Biochemist: The target is a DUF3795 domain-containing protein from Methanococcoides.

Target sequence: MSEIEIGCCGACCKTCRELKNKNCRGCKLGYEDGERDIDRAKCKIKLCCFRDRKYETCADCPEWESCDIVQEWYSKGYQRGKCRESIEFIRKEGYGEFIKRADRWKNHYGKLD

Starting binder: SIKESIRIKKRMITTLTRMLAEAHRNRALHVQLQALMPSRQVQATIDFLDQLIEQLDDTIDYLEDQVEDLEKLDAANN

The two are predicted to dock like this:
């Protein structure tokens, strides 16, 4: 797993059921080949993180804890809250430690212990 | 009791999982209908089903996490 396979919000695209079922094309996948147009994206988190600021994920953003956009998004569900935990983990432990844990997941989120 | 709580939550998960499958089926049928005869009402139904599917997935995952924690607690009490 590489960092491109980690969604801006903290969702793990590599292990995501929606990506496997082809209901989603992934957060950052397909842009390097020109197959997708980033200006047509509807996700405000991806537009800020990937297009505008050019971070790997919101874990790289110094404003993450005070960001109204992503923090409000995290508050809207259990699975979205798990994505917050994933970014928090990356901020503390780094991408390498996150990847070791996420690579075995059965969905876009999972246990980090 | 811990065991009763586990049984109740597992029954809820079973019911919600069936509802999730039905919501997916209904969404697929409306997508086919929208492709044949586009309408705002059909699109609104698809959008509603997307929201319902998200909420069902979220609730099922929350309940599964609660069951996992309760099963660990129950095992610790044996």
């Amino acid at each position: 797993m590489s960092e491109i396979e980690i969604g801006c919000c903290g969702a793990c695209c590599k292990t995501c059921r929606e990506l496997k079922n082809k209901n989603c094309r992934g957060c950052k996948l397909g842009y390097e080949d020109g197959e997708r147009d980033i200006d047509r994206a509807k996700c405000k988190i991806k537009l800020c993180c990937f297009r505008d600021r050019k971070y790997e994920t919101c874990a790289d953003c110094p404003e993450w804890e005070s960001c109204d956009i992503v923090q409000e998004w995290y508050s809207k569900g259990y699975q979205r809250g798990k994505c917050r935990e994933s970014i928090e983990f990356i901020r503390k432990e780094g991408y390498g430690e996150f990847i070791k844990r996420a690579d075995r997941w059965k969905n876009h989120y999972g246990k980090l212990d | 009791s811990i065991k009763e709580s586990i049984r109740i939550k597992k029954r809820m998960i079973t019911t919600l999982t069936r509802m999730l499958a039905e919501a997916h089926r209904n969404r697929a049928l409306h997508v086919q209908l929208q492709a044949l005869m586009p309408s705002r009402q059909v699109q609104a139904t698809i959008d509603f089903l997307d929201q319902l599917i998200e909420q069902l997935d979220d609730t099922i995952d929350y309940l599964e996490d609660q069951v996992e924690d309760l099963e660990k607690l129950d095992a610790a009490n044996n």

Structural biologist: All structures and binding outcomes here are computed, not measured.

Biochemist: How do Glu54Ser and Tyr62Phe together, in the binder's second helix, change affinity?

Structural biologist: They probably lower it. Glu54 forms a salt bridge with the target's Arg80, and Tyr62 rests against the target's Tyr78. The mutant has no reliable placement, and either change could be responsible. The starting design remains the current lead.

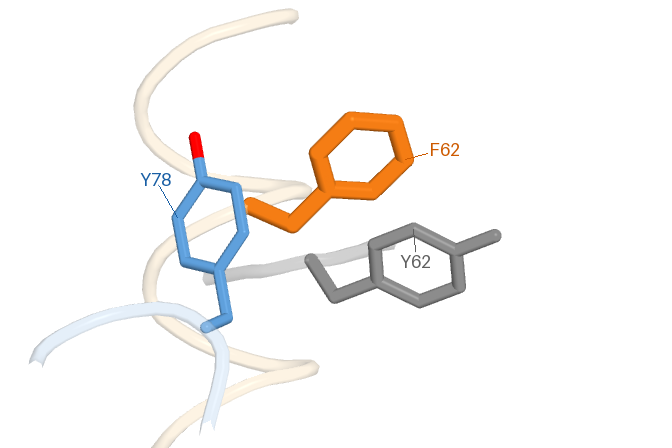
Tyr62Phe beside Tyr78, with the old side chain gray, the new one orange and target residues blue. In every panel, a dashed line is a polar contact in that particular model; the text goes by what most predictions agree on, which may be fewer bonds.

Biochemist: What is the expected outcome of Asp58Leu?

Structural biologist: Diminished binding, so it is dropped. Asp58 lies against the target's Gly77 and Tyr78 and hydrogen-bonds to the backbone of Tyr78 and Gln79. Leucine's side chain cannot make those bonds, which may explain the uncertain docking.

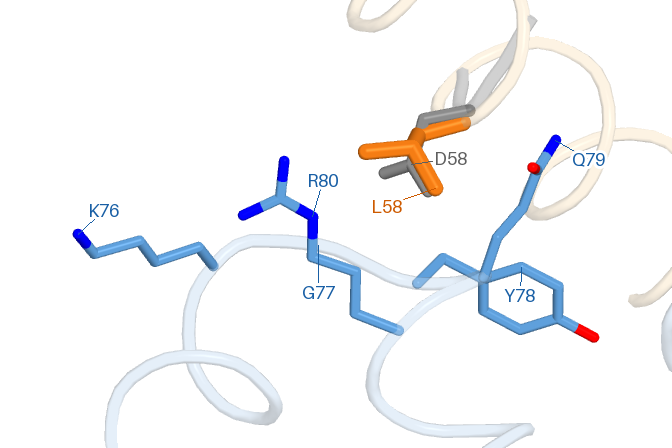
Asp58Leu, overlaid on the earlier pose, near target Gly77, Tyr78 and Gln79.

Biochemist: How would Asp65Trp change engagement?

Structural biologist: It is predicted to weaken it, and we leave it behind. Asp65 hydrogen-bonds to the target's Tyr78 and pairs with its Lys111. Tryptophan is bulky and uncharged, and no dependable pose emerges.

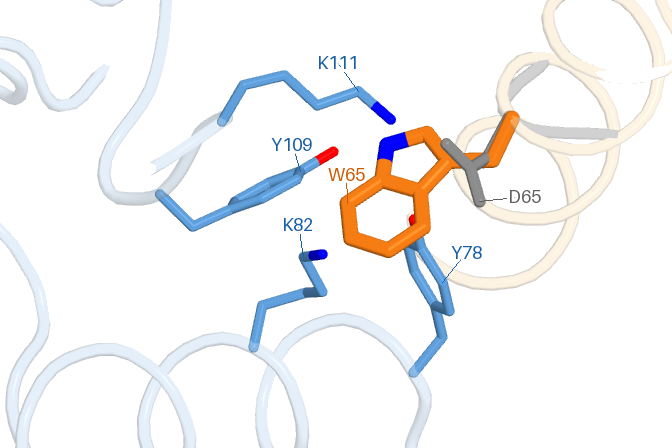
Asp65Trp, overlaid on the earlier pose, near target Tyr78 and Lys111.

Biochemist: Is Asp61Leu favourable?

Structural biologist: Yes, strongly so in the prediction, and it becomes the current lead. Asp61 pairs with the target's Arg17 and hydrogen-bonds to Gln79 and Tyr109. Leucine instead nestles against Tyr78, Gln79 and Tyr109, while the binder's Glu64 takes over Arg17, although salt bridges to Lys111 are lost. This partly aromatic patch probably suits a hydrocarbon better than a charge that must shed water.

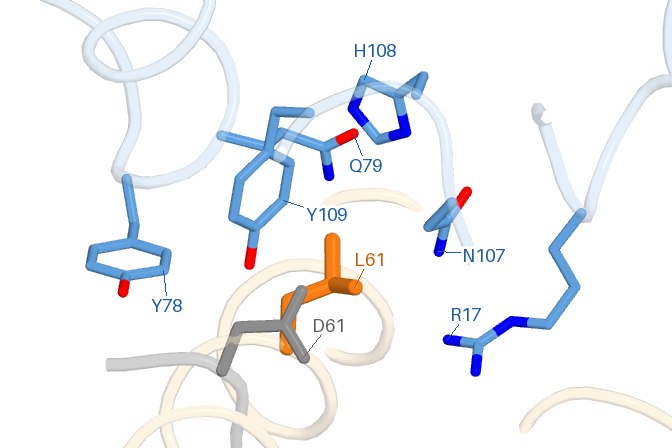
Asp61Leu among target Arg17, Tyr78, Gln79 and Tyr109.

Biochemist: Does Asp65Ala strengthen binding?

Structural biologist: No, predicted binding gets much weaker, so Asp65 stays. In the current lead it touches and hydrogen-bonds to the target's Tyr78 and Tyr109. Alanine leaves the pose unsettled, as tryptophan does, suggesting that the carboxylate matters.

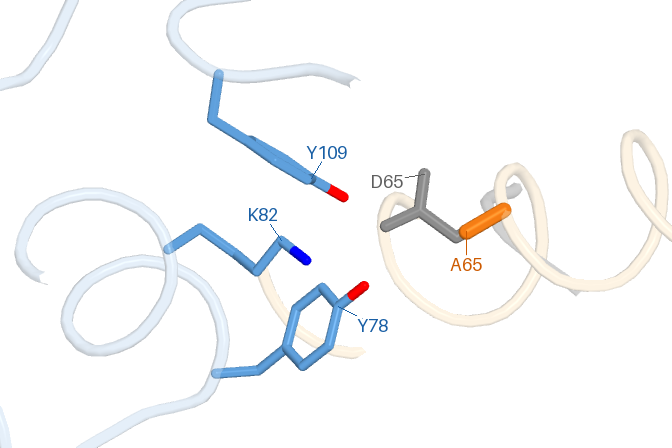
Asp65Ala near target Tyr78 and Tyr109.

Biochemist: How does Asp58Glu change affinity?

Structural biologist: It probably lowers it sharply, and is discarded. The charge is retained, yet the binder finds no convincing position. An extra methylene may carry the carboxylate past the target backbone at Tyr78 and Gln79.

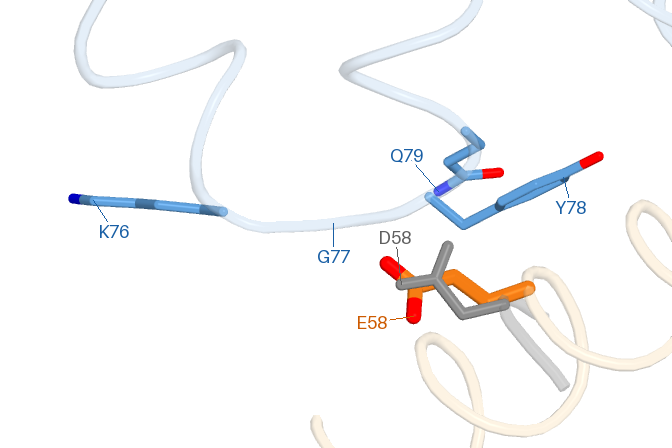
Asp58Glu near target Gly77, Tyr78 and Gln79.

Biochemist: What should we expect from Glu64Tyr?

Structural biologist: Greatly diminished binding, so we keep Glu64. Neutral tyrosine cannot replace its salt bridge to the target's Arg17, and the docking becomes doubtful. That pairing may matter especially with Asp61 gone.

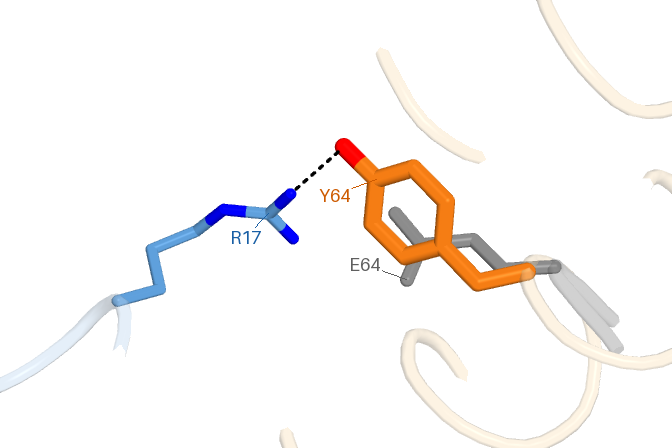
Glu64Tyr beside target Arg17.

Biochemist: How would Ala35Ser with Glu54Phe change engagement?

Structural biologist: The pair is predicted to strengthen it greatly, and becomes the current lead. Position 54 trades its salt bridge with the target's Arg80 for a ring lying against Gly77, Gln79 and Arg80. Position 35, in the first helix, makes no lasting target contact either way. The ring is the likelier cause, but neither mutation is tested alone.

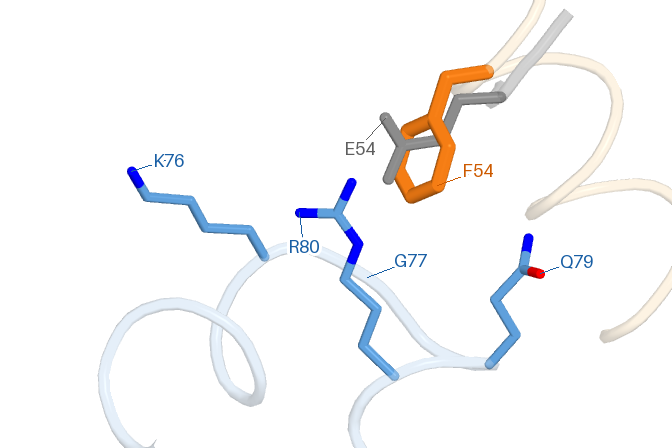
Glu54Phe beside target Gly77, Gln79 and Arg80.

Biochemist: Is Leu61Tyr a favourable change?

Structural biologist: It is predicted to be neutral, so leucine stays. Leu61 now leans on the target's Gln79. Tyrosine also reaches Asn107, His108 and Tyr109 and hydrogen-bonds to Arg17. The contacts don't explain why this brings no gain.

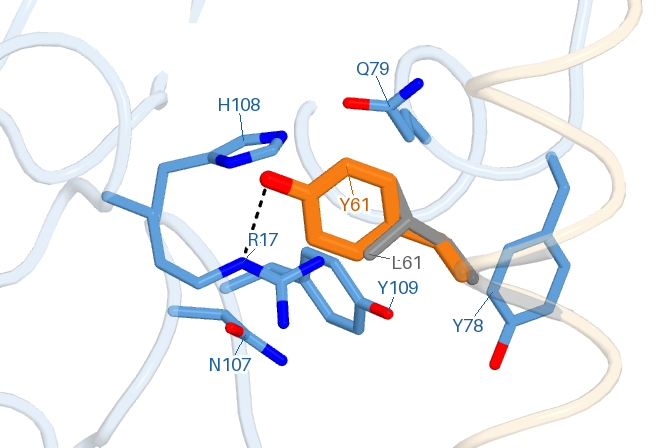
Leu61Tyr among target Arg17, Gln79, Asn107, His108 and Tyr109.

Biochemist: Does Tyr62Val strengthen binding?

Structural biologist: No, modelled binding stays about the same, and we keep tyrosine. Valine still touches the target's Tyr78, so this contact apparently needs neither ring nor hydroxyl.

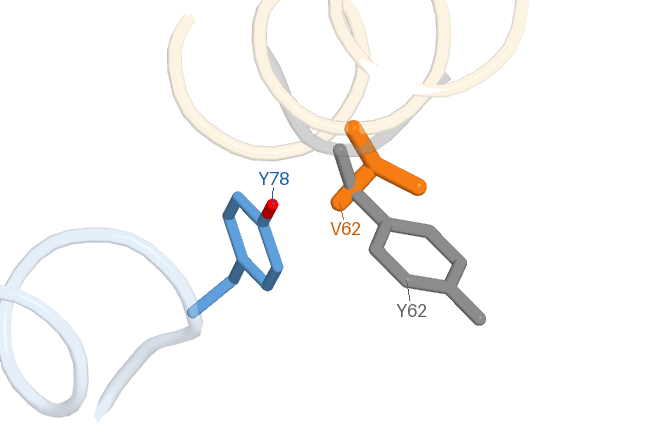
Tyr62Val beside target Tyr78.

Biochemist: What does Asp58His do to affinity?

Structural biologist: It probably lowers it greatly, and is set aside. The pose becomes unreliable. Histidine can hydrogen-bond, but its larger, mostly neutral ring presumably cannot reproduce aspartate's fit against the target backbone.

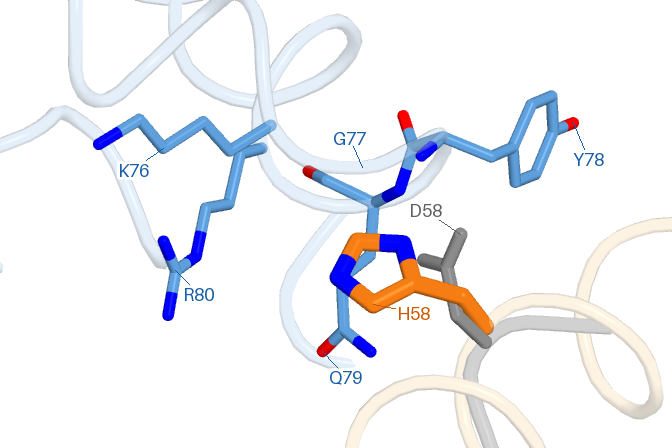
Asp58His, overlaid on the earlier pose, near target Gly77, Tyr78 and Gln79.

Biochemist: What is the expected outcome of Asp58Thr with Asp65Val?

Structural biologist: Much poorer binding, leaving the current lead in place. The carboxylates that bond to the target's backbone and to its Tyr78 and Tyr109 side chains both disappear, and the placement is uncertain. We cannot apportion the loss.

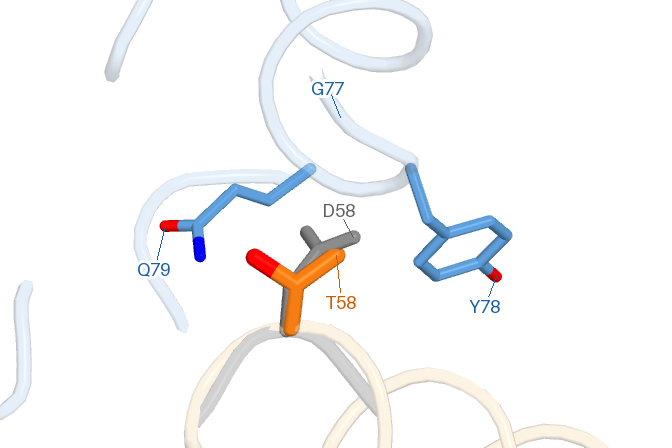
Asp58Thr, overlaid on the earlier pose, near target Gly77, Tyr78 and Gln79.

Biochemist: How would Phe54Leu with Lys72Ala change engagement?

Structural biologist: They are predicted to weaken it greatly, so neither is kept. Phe54 covers the target's Gly77, Gln79 and Arg80, whereas leucine only grazes Arg80. Alanine loses Lys72's faint contact with the target's Lys111. Losing the broad ring seems the larger change, though it is not isolated.

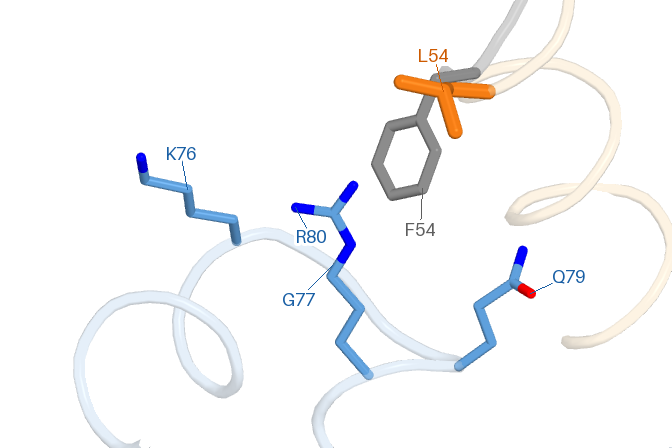
Phe54Leu near target Gly77, Gln79 and Arg80.

Biochemist: Is Asp57Leu favourable?

Structural biologist: Yes, by prediction, and it becomes the current lead. Position 57 gives up a hydrogen bond to the target's Gln79 and settles against Glu18. The binder's His24, in the first helix, gains hydrogen bonds to the target's Glu18 and Asn23, while its Asp69 loses a salt bridge to Lys111. Removing a negative charge near Glu18 plausibly relieves repulsion.

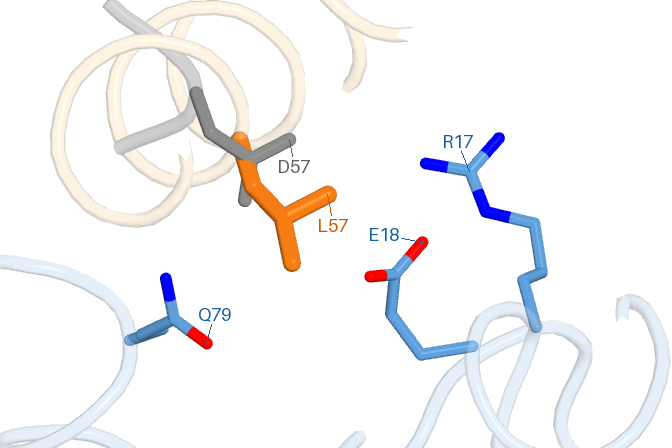
Asp57Leu near target Arg17, Glu18 and Gln79.

Biochemist: Does Asp69Glu strengthen binding?

Structural biologist: No, predicted binding is about the same, so Asp69 stays. The longer glutamate reaches the target's Lys111, which aspartate no longer holds. That salt bridge may be too exposed to water to add much.

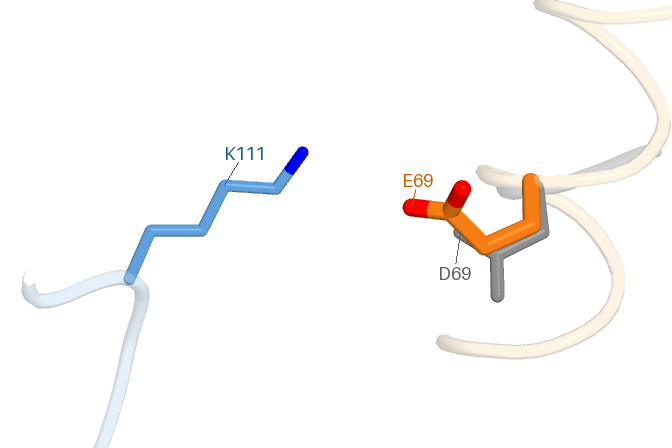
Asp69Glu beside target Lys111.

Biochemist: How do His24Ser and Asp58Met together change affinity?

Structural biologist: They probably lower it steeply, and are dropped. Serine may be too short for His24's bonds to the target's Glu18 and Asn23, and methionine cannot replace Asp58's backbone bonds. The unsettled pose echoes other Asp58 mutants, but His24Ser could contribute.

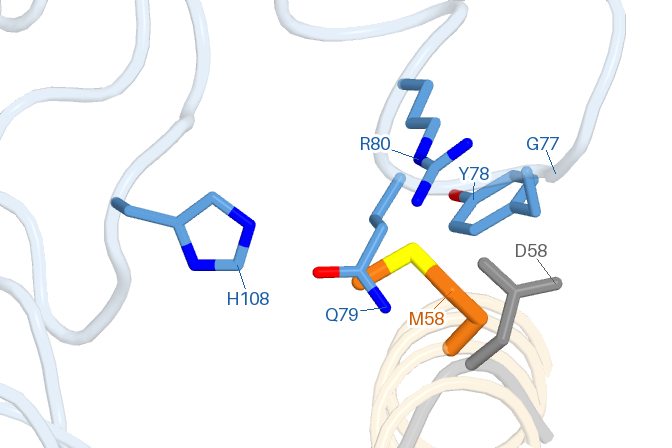
Asp58Met, overlaid on the earlier pose, near target Gly77, Tyr78 and Gln79.

Biochemist: What do we expect from His24Leu with Leu61Phe?

Structural biologist: Diminished binding, so the current lead stands. Leu24 loses hold of the target's Glu18 and Asn23. Phe61 adds Arg17, Tyr78 and His108 to leucine's target contacts, but the binder's Phe54 slips off Gly77 and Gln79, and its Leu57 off Glu18. Since tyrosine is tolerated at 61, losing His24 may be the cause, though the effects are not separated.

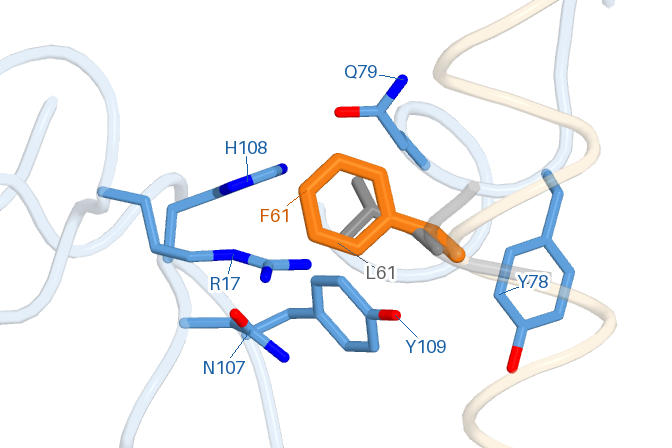
Leu61Phe among target Arg17, Tyr78, Gln79, Asn107, His108 and Tyr109.

Biochemist: Which design is best overall?

Structural biologist: The one carrying Ala35Ser, Glu54Phe, Asp57Leu and Asp61Leu. Its modelled interface is confident, and it is predicted to bind far better than the start.

Final binder: SIKESIRIKKRMITTLTRMLAEAHRNRALHVQLQSLMPSRQVQATIDFLDQLIFQLLDTILYLEDQVEDLEKLDAANN

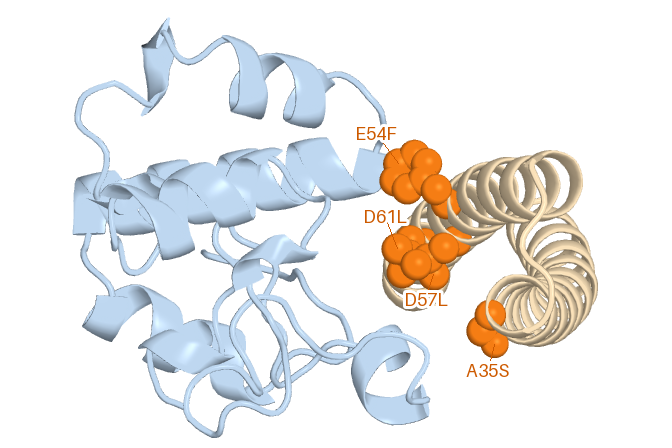
The final complex, with the target pale blue, the binder pale orange and side chains that differ from the start as orange spheres.

Biochemist: What does this target want from a binder?

Structural biologist: The predictions favor a helix combining precise acidic anchors with hydrophobic contacts. The anchors are Asp58 against the target backbone at Tyr78 and Gln79, Asp65 against Tyr78 and Tyr109, and Glu64 opposite Arg17.

Around them, the models favor leucine at 61 against the target's Gln79, Asn107 and Tyr109, leucine at 57 beside Glu18, and probably phenylalanine at 54 across Lys76, Gly77, Gln79 and Arg80. The binder's His24 appears useful as a polar partner for Glu18 and Asn23. Position 61 also accepts tyrosine, and 62 accepts valine.

They argue against aspartate at 57 or 61 and against replacing the anchors, even with glutamate at 58. Extra contacts alone, such as a salt bridge to the target's Lys111, need not improve predicted binding.